Client: The target is an MGS-like domain-containing protein from Bacteroidota: MKNIVVIAHDAKKPELVQFLQERLEWLQGVNLLATGRTAEYIESKGIPCKHLSPGRSGGYTQITEMIDRGEVDIVIFLRDHKVVQPHHEDIRKLLEACNVHNIPLATNYASAELLIIGLIRKEVAERFKQKPE

The starting binder is a nanobody, numbered sequentially rather than by an antibody scheme: EVQLVESGGGLVQPGGSLTLSCAASGFSVGLYLMAWYRQAPGKKRELVAGIIMSSIIEYMDSVKGRFTISRDNAKNSVYLQMNSLRAEDTAVYYCARIILTKDPEQEEKHWGQGTLVTVSS

A model of the two together, with the target as the first chain:
């Protein structure tokens, strides 16, 4: 079961919800995790997820530690380029952890779309290599 | 109520062609992983072809290049075009909707009743 972490700056939260709503059937087969404010927004739109701490309250560090333990398979962080980043160092460490551990990372909608299509193709292909039933 | 009804099976000679159809009701085929399985006598049911979203299509190796899965969202139907048929393609073919779950071993599948394809020389 893949663990998918999603984060969005406030202005990108509606875009994140739209992305997830277009993929609800696929989401049934993954563990969706989100930072506190992102998680609250997603659930207010009918999408269940596991709540992590708010990013400003240690949520970014929590995700970094999960990545270091091999507990995260994909990170989608829809970033608003106009946001002043008071937690820049925590975010930098999270992004670097993705690089160190070779974790797929998307920081915009276009990249997230291509990444998830690739994941689904891989999962479907694996079913044809394993003889079921 | 989810229902899947297969049709188009029959007896054909080796090298022949058939088109299988799967009419779905109770859900939209365009929103799910739709698949064809087959079960030959005395064998386990095996995954033949699958289609999800607009462009993600896969086949088992032995049918690649001979079979084509497609769907028609307006008719809420899935098709399997089978060309260059061989004796080993003889099986009951099942249309399936696969609901991916958080635990792959607990994946839910909804099956049709099946349609028999016999390829005999």
């Amino acid at each position: 079961m893949k663990n998918i972490v999603v984060i969005a700056h406030d202005a990108k939260k509606p875009e994140l919800v739209q992305f997830l709503q277009e993929r609800l059937e696929w989401l049934q087969g993954v563990n969706l995790l989100a930072t506190g404010r992102t998680a609250e927004y997603i659930e207010s739109k009918g999408i269940p997820c596991k709540h992590l701490s708010p990013g400003r309250s240690g949520g970014y560090t929590q995700i970094t530690e999960m990545i270091d333990r091999g507990e995260v398979d994909i990170v989608i962080f829809l970033r608003d380029h106009k946001v002043v980043q008071p937690h820049h160092e925590d975010i930098r460490k999270l992004l670097e952890a993705c690089n160190v551990h070779n974790i797929p990372l998307a920081t915009n909608y276009a990249s997230a779309e291509l990444l998830i299509i690739g994941l689904i193709r891989k999962e479907v292909a694996e079913r044809f290599k394993q003889k079921p039933e | 109520e989810v229902q899947l009804v297969e049709s188009g099976g029959g007896l054909v000679q080796p090298g022949g062609s058939l088109t299988l159809s799967c009419a779905a009701s109770g859900f939209s085929v365009g929103l799910y992983l739709m698949a064809w399985y087959r079960q030959a006598p005395g064998k386990k049911r095996e995954l033949v072809a699958g289609i999800i979203m607009s462009s993600i299509i896969e086949y088992m190796d032995s049918v690649k290049g001979r079979f084509t899965i497609s769907r028609d969202n307006a008719k809420n139907s899935v098709y399997l075009q089978m060309n260059s048929l061989r004796a080993e393609d003889t099986a009951v073919y099942y249309c399936a909707r696969i609901i991916l779950t958080k635990d792959p071993e607990q994946e839910e599948k909804h099956w049709g009743q099946g349609t028999l394809v016999t390829v005999s020389s």

Where does it sit?

Consultant: Mainly against the target's helical stretch from Ile120 to Phe128, also reaching target Glu25, Met1 and Glu133. Every structure and binding effect discussed here is computed, and none is measured.

Client: The start is our reference, then. What about L31Q/Y59W? Binder Leu31 in CDR1 grazes target Glu25, and Tyr59 in CDR2 grazes target Phe128.

Consultant: The pair is expected to reduce affinity. The candidate has no dependable modelled placement, and neither mutation can be blamed alone.

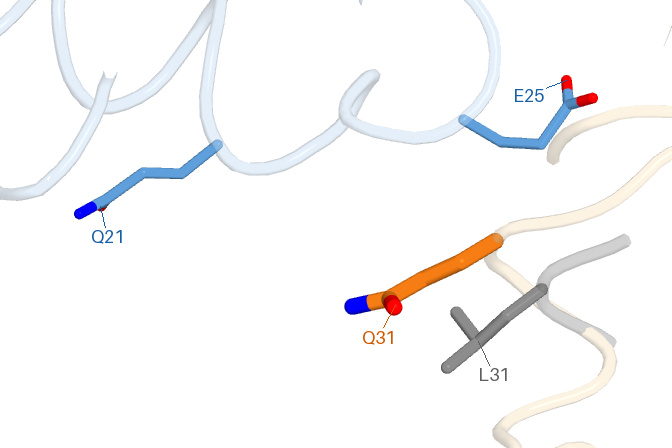
L31Q near target Gln21 and Glu25, with the old side chain gray, the new one orange and target residues blue. Only one of the repeated predictions is pictured each time, with dashes for its possible hydrogen bonds; the description keeps to bonds found in a majority of the models.

Client: And S55G/K109Y? Binder Ser55 in CDR2 has a backbone hydrogen bond with target Arg121, and Lys109 in CDR3 forms a salt bridge with target Glu133.

Consultant: That is predicted to be severely damaging, and the binding mode becomes uncertain. Tyrosine cannot supply the positive charge, and glycine may loosen CDR2, so either could contribute.

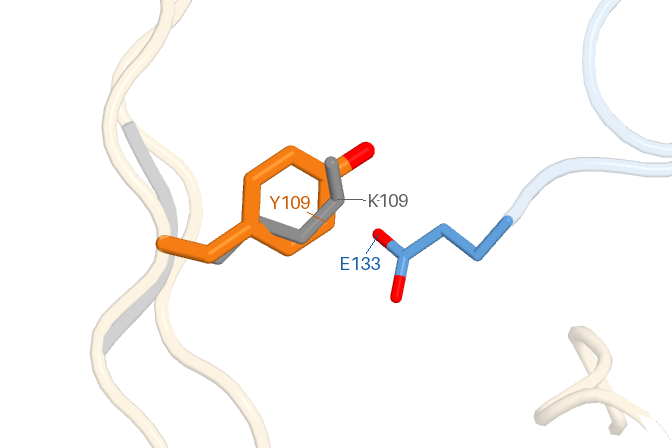
K109Y with target Glu133, overlaid on the earlier pose.

Client: What does L31K do, at that faint contact with target Glu25?

Consultant: It is predicted to be tolerated, without gain, so the reference stays. Lysine only brushes Glu25 too, which suggests that a nearby opposite charge is not enough.

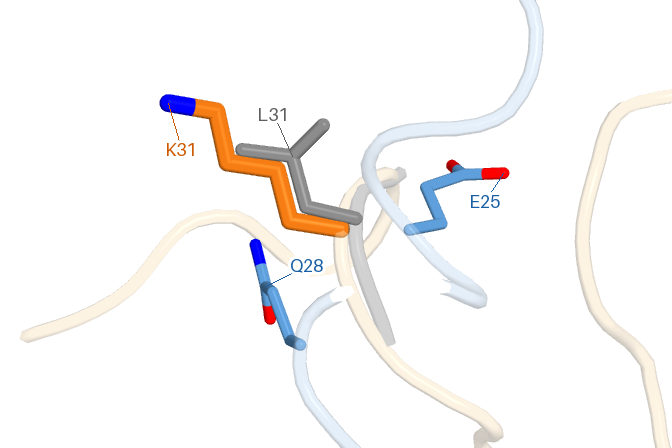
L31K with target Glu25 and Gln28, the old binder overlaid on the new pose.

Client: How about Y59I/K102L? Binder Tyr59 skims target Phe128, and Lys102 in CDR3 rests against target Met1.

Consultant: Affinity is expected to fall. With no reliable pose for this candidate, contacts cannot tell us which mutation is responsible.

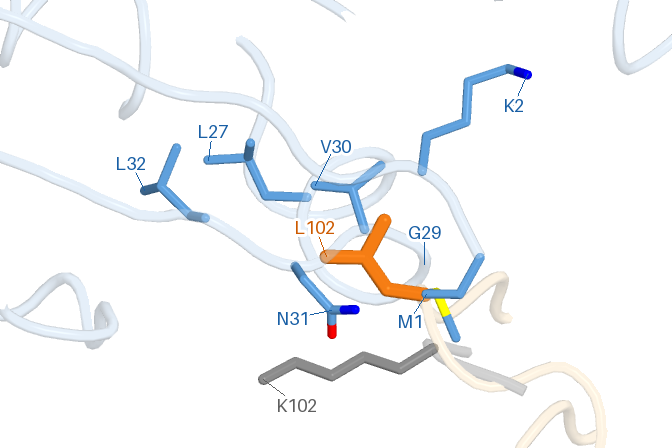
K102L near target Met1, Lys2 and Val30, overlaid on the earlier pose.

Client: And K102F, replacing the same lysine beside target Met1?

Consultant: This is predicted to be advantageous and becomes the reference. Phe102 nestles among target Lys2, Trp26, Val30, Leu119 and Glu123, where its ring probably covers a partly nonpolar patch. Other contacts shift: binder Tyr32 moves from target Glu25 to Gln28, binder Ile52 leaves target Ile120 for Glu25, binder Met53 also reaches Glu25, and binder Ser55 loses its hydrogen bond.

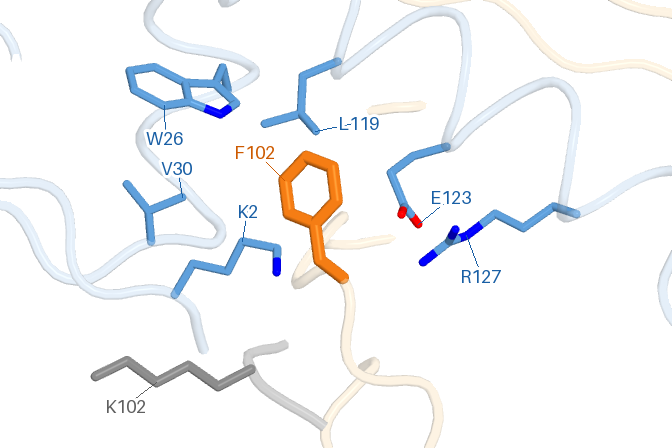
K102F among target Lys2, Trp26, Val30, Leu119 and Glu123, the old binder overlaid on the new pose.

Client: What of I56V? Binder Ile56 in CDR2 lies against target Ile120, Arg121 and Val124.

Consultant: A large drop in affinity is expected, and the candidate cannot be placed reliably. Valine is just one carbon smaller, so a close fit to this helix face seems to matter.

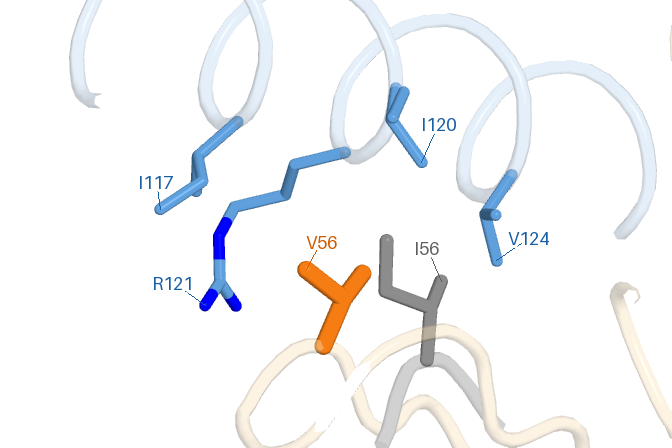
I56V with target Ile117, Ile120, Arg121 and Val124.

Client: F102L replaces the ring lying among target Lys2, Trp26, Val30, Leu119 and Glu123. How does it fare?

Consultant: It is predicted to be highly damaging, so Phe102 stays. No clear pose emerges, but hydrophobicity alone appears insufficient here. Branched leucine may fit poorly where a flat ring can lie.

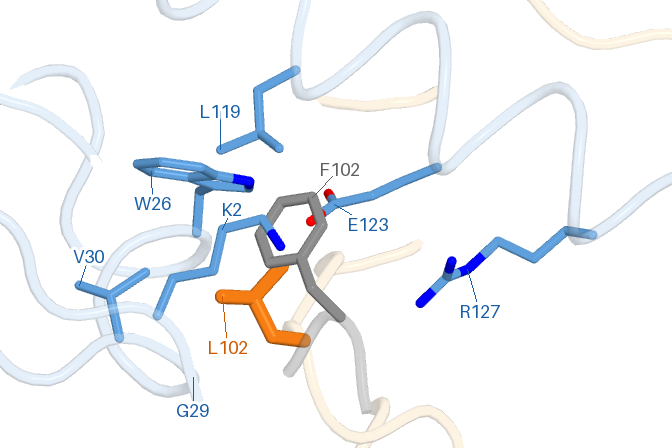
F102L among target Lys2, Trp26, Val30, Leu119 and Glu123.

Client: And L33F? Binder Leu33 in CDR1 hardly reaches target Arg127.

Consultant: It is expected to enhance affinity and is carried forward. Phe33 meets target Val124, plausibly filling space that leucine leaves open. Binder Ile52, Ile56 and Leu100 also gain contacts with target Ile120, Ile117 and Glu123, respectively.

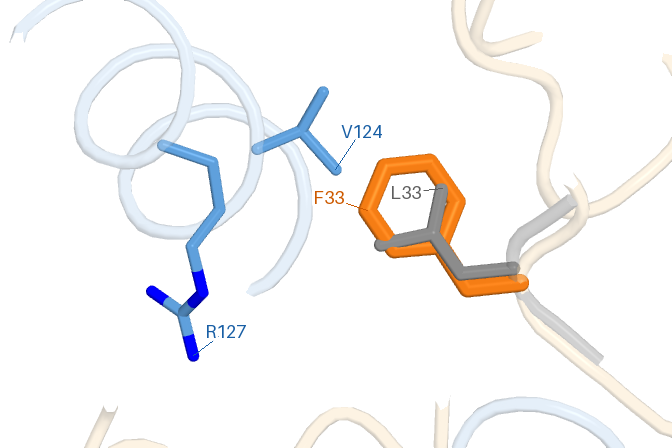
L33F with target Val124 and Arg127.

Client: What about S55G alone? In this reference, binder Ser55 again has its backbone hydrogen bond with target Arg121.

Consultant: Predicted affinity falls sharply, with no trustworthy placement. Glycine can still make backbone bonds, so added loop flexibility is a plausible cause. This mutation might also account for the S55G/K109Y result, leaving the effect of K109Y unknown.

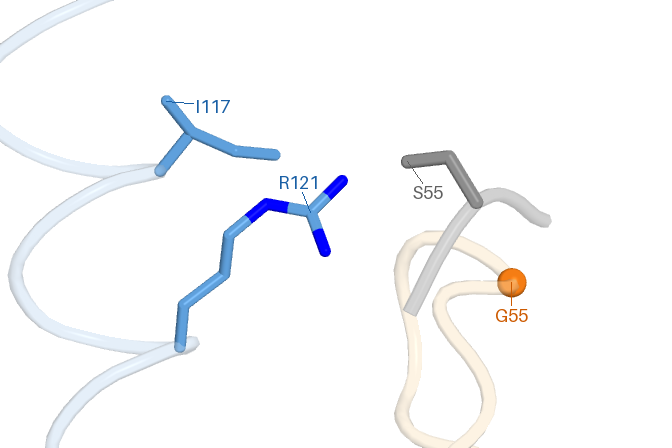
S55G with target Ile117 and Arg121, overlaid on the earlier pose.

Client: How does F102N/E107D compare? Binder Phe102 now touches target Lys2, Trp26, Leu119 and Glu123, while Glu107 in CDR3 forms a salt bridge with target Arg127.

Consultant: Together they are predicted to be advantageous, giving a new reference. Asp107 keeps the bridge, while Asn102 retains only the Lys2 contact. Binder Met53 gains target Ile120, and binder Leu100 loses target Glu123. These contacts do not readily explain the improvement.

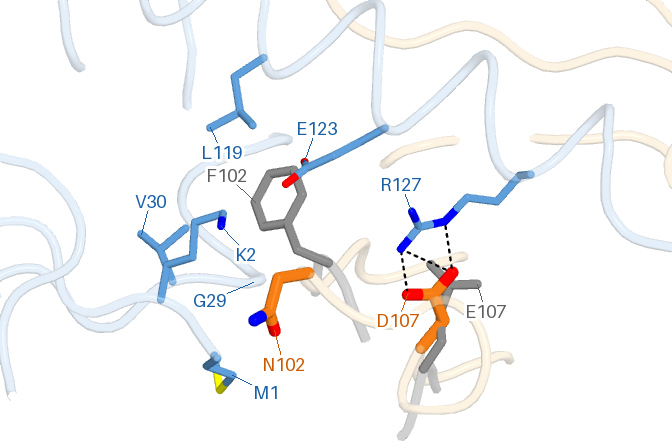
F102N/E107D with target Met1, Lys2, Leu119, Glu123 and Arg127.

Client: And I52L? Binder Ile52 in CDR2 touches target Glu25 and Ile120.

Consultant: That swap is expected to reduce affinity. Leu52 keeps Glu25, which binder Met53 now also leans on, but loses Ile120. Isoleucine's branching near the backbone probably suits this spot better.

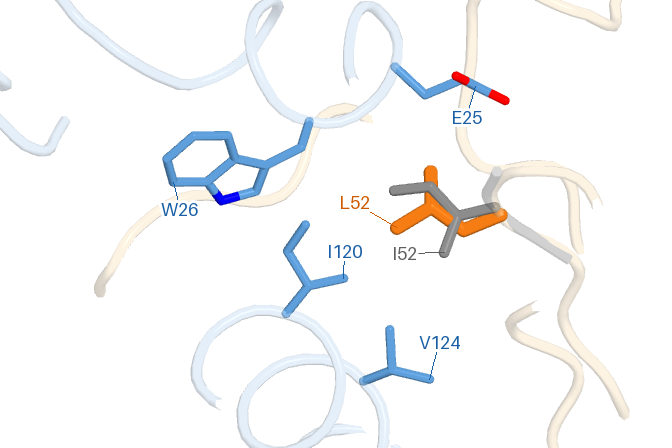
I52L with target Glu25, Trp26, Ile120 and Val124.

Client: What if D107E restores glutamate at the salt bridge with target Arg127?

Consultant: Expected affinity is essentially unchanged, and the reference keeps Asp107. The bridge persists. Binder Leu100 gains target Glu123 and binder Thr101 gains target Met1 and Gly29, while binder Tyr32 and Pro104 lose target Gln28 and Arg127, respectively. Since either acid serves, Asn102 likely drives the gain from F102N/E107D.

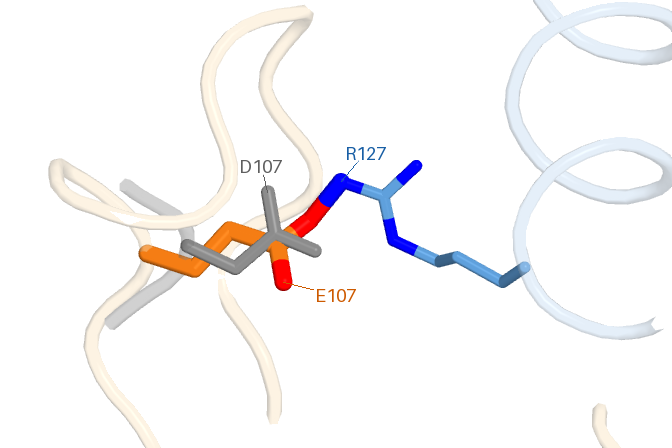
D107E with target Arg127.

Client: And Y59P, where the binder's tyrosine only brushes target Phe128?

Consultant: It is predicted to be very damaging, leaving the pose unresolved. So light a contact hardly explains that. More likely, proline disturbs the local strand, since it restricts the backbone and lacks an amide hydrogen.

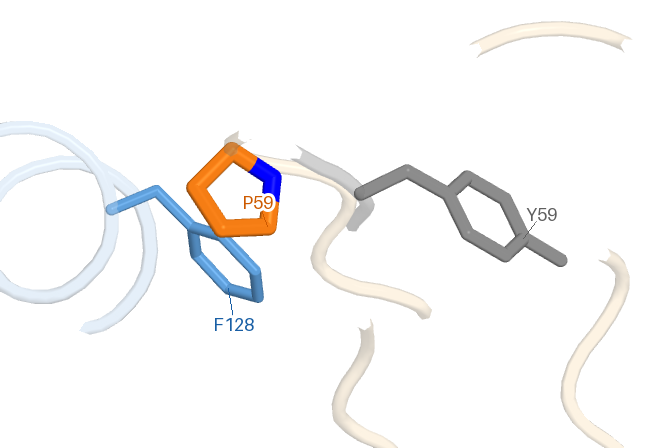
Y59P with target Phe128, overlaid on the earlier pose.

Client: What about Y32R? Binder Tyr32 in CDR1 sits against target Gln28.

Consultant: This is expected to reduce affinity greatly, and no convincing complex emerges. A flexible, charged arginine may be unable to replace the ring's packing or its support for the loop.

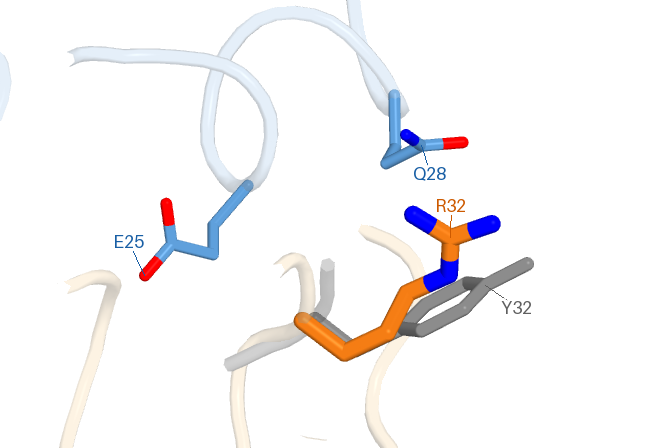
Y32R with target Glu25 and Gln28, overlaid on the earlier pose.

Client: And M53L/N102E? Binder Met53 in CDR2 touches target Arg23 and Ile120 and has a backbone hydrogen bond with target Glu25. Binder Asn102 touches target Lys2.

Consultant: The pair is expected to enhance affinity and becomes the reference. Leu53 lies against Arg23 and Glu25 and keeps the hydrogen bond. Glu102 contacts target Met1 and Lys2 and hydrogen-bonds to their backbone, while binder Leu100 regains target Glu123. A carboxylate plausibly suits the backbone donors at the target's amino terminus, but the two mutations' contributions cannot be separated.

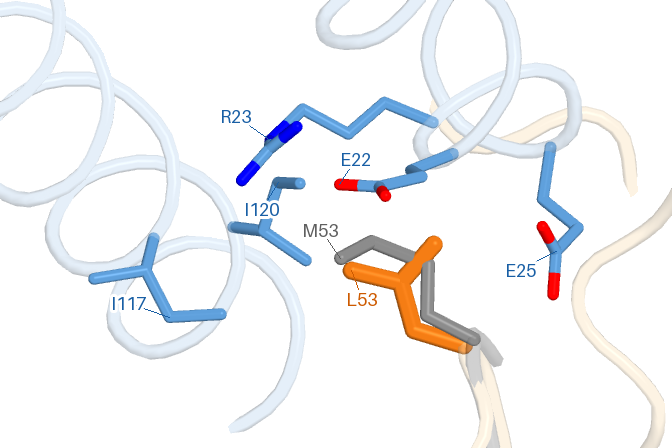
M53L with target Glu22, Arg23, Glu25, Ile117 and Ile120.

Client: Which candidate ranks highest overall?

Consultant: The one carrying L33F/M53L/K102E/E107D, predicted to bind far better than the start: EVQLVESGGGLVQPGGSLTLSCAASGFSVGLYFMAWYRQAPGKKRELVAGIILSSIIEYMDSVKGRFTISRDNAKNSVYLQMNSLRAEDTAVYYCARIILTEDPEQDEKHWGQGTLVTVSS

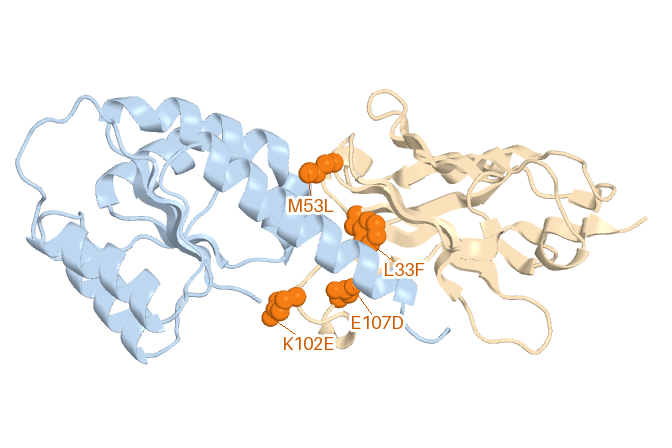
The whole final complex, with the target pale blue, the binder pale orange and side chains that differ from the start as orange spheres.

Client: So what does this target want from a binder?

Consultant: The predictions favor closely fitted nonpolar side chains on the target helix bearing Ile117, Ile120 and Val124: phenylalanine at binder position 33 and isoleucine at 52 and 56. Beside them, binder Tyr32 meets target Gln28, and binder Leu53 meets target Arg23 and Glu25.

Around that core, they favor either acid at binder position 107, facing target Arg127, and binder Lys109 remains paired with target Glu133. At binder position 102, phenylalanine is advantageous, but the top candidates put asparagine or glutamate by the target's amino terminus.

In the binder, they argue against leucine at 52 or 102, valine at 56, arginine at 32, glycine at 55 and proline at 59. Tyr59 is safest kept, since every candidate replacing it loses predicted affinity, although only proline is assessed alone.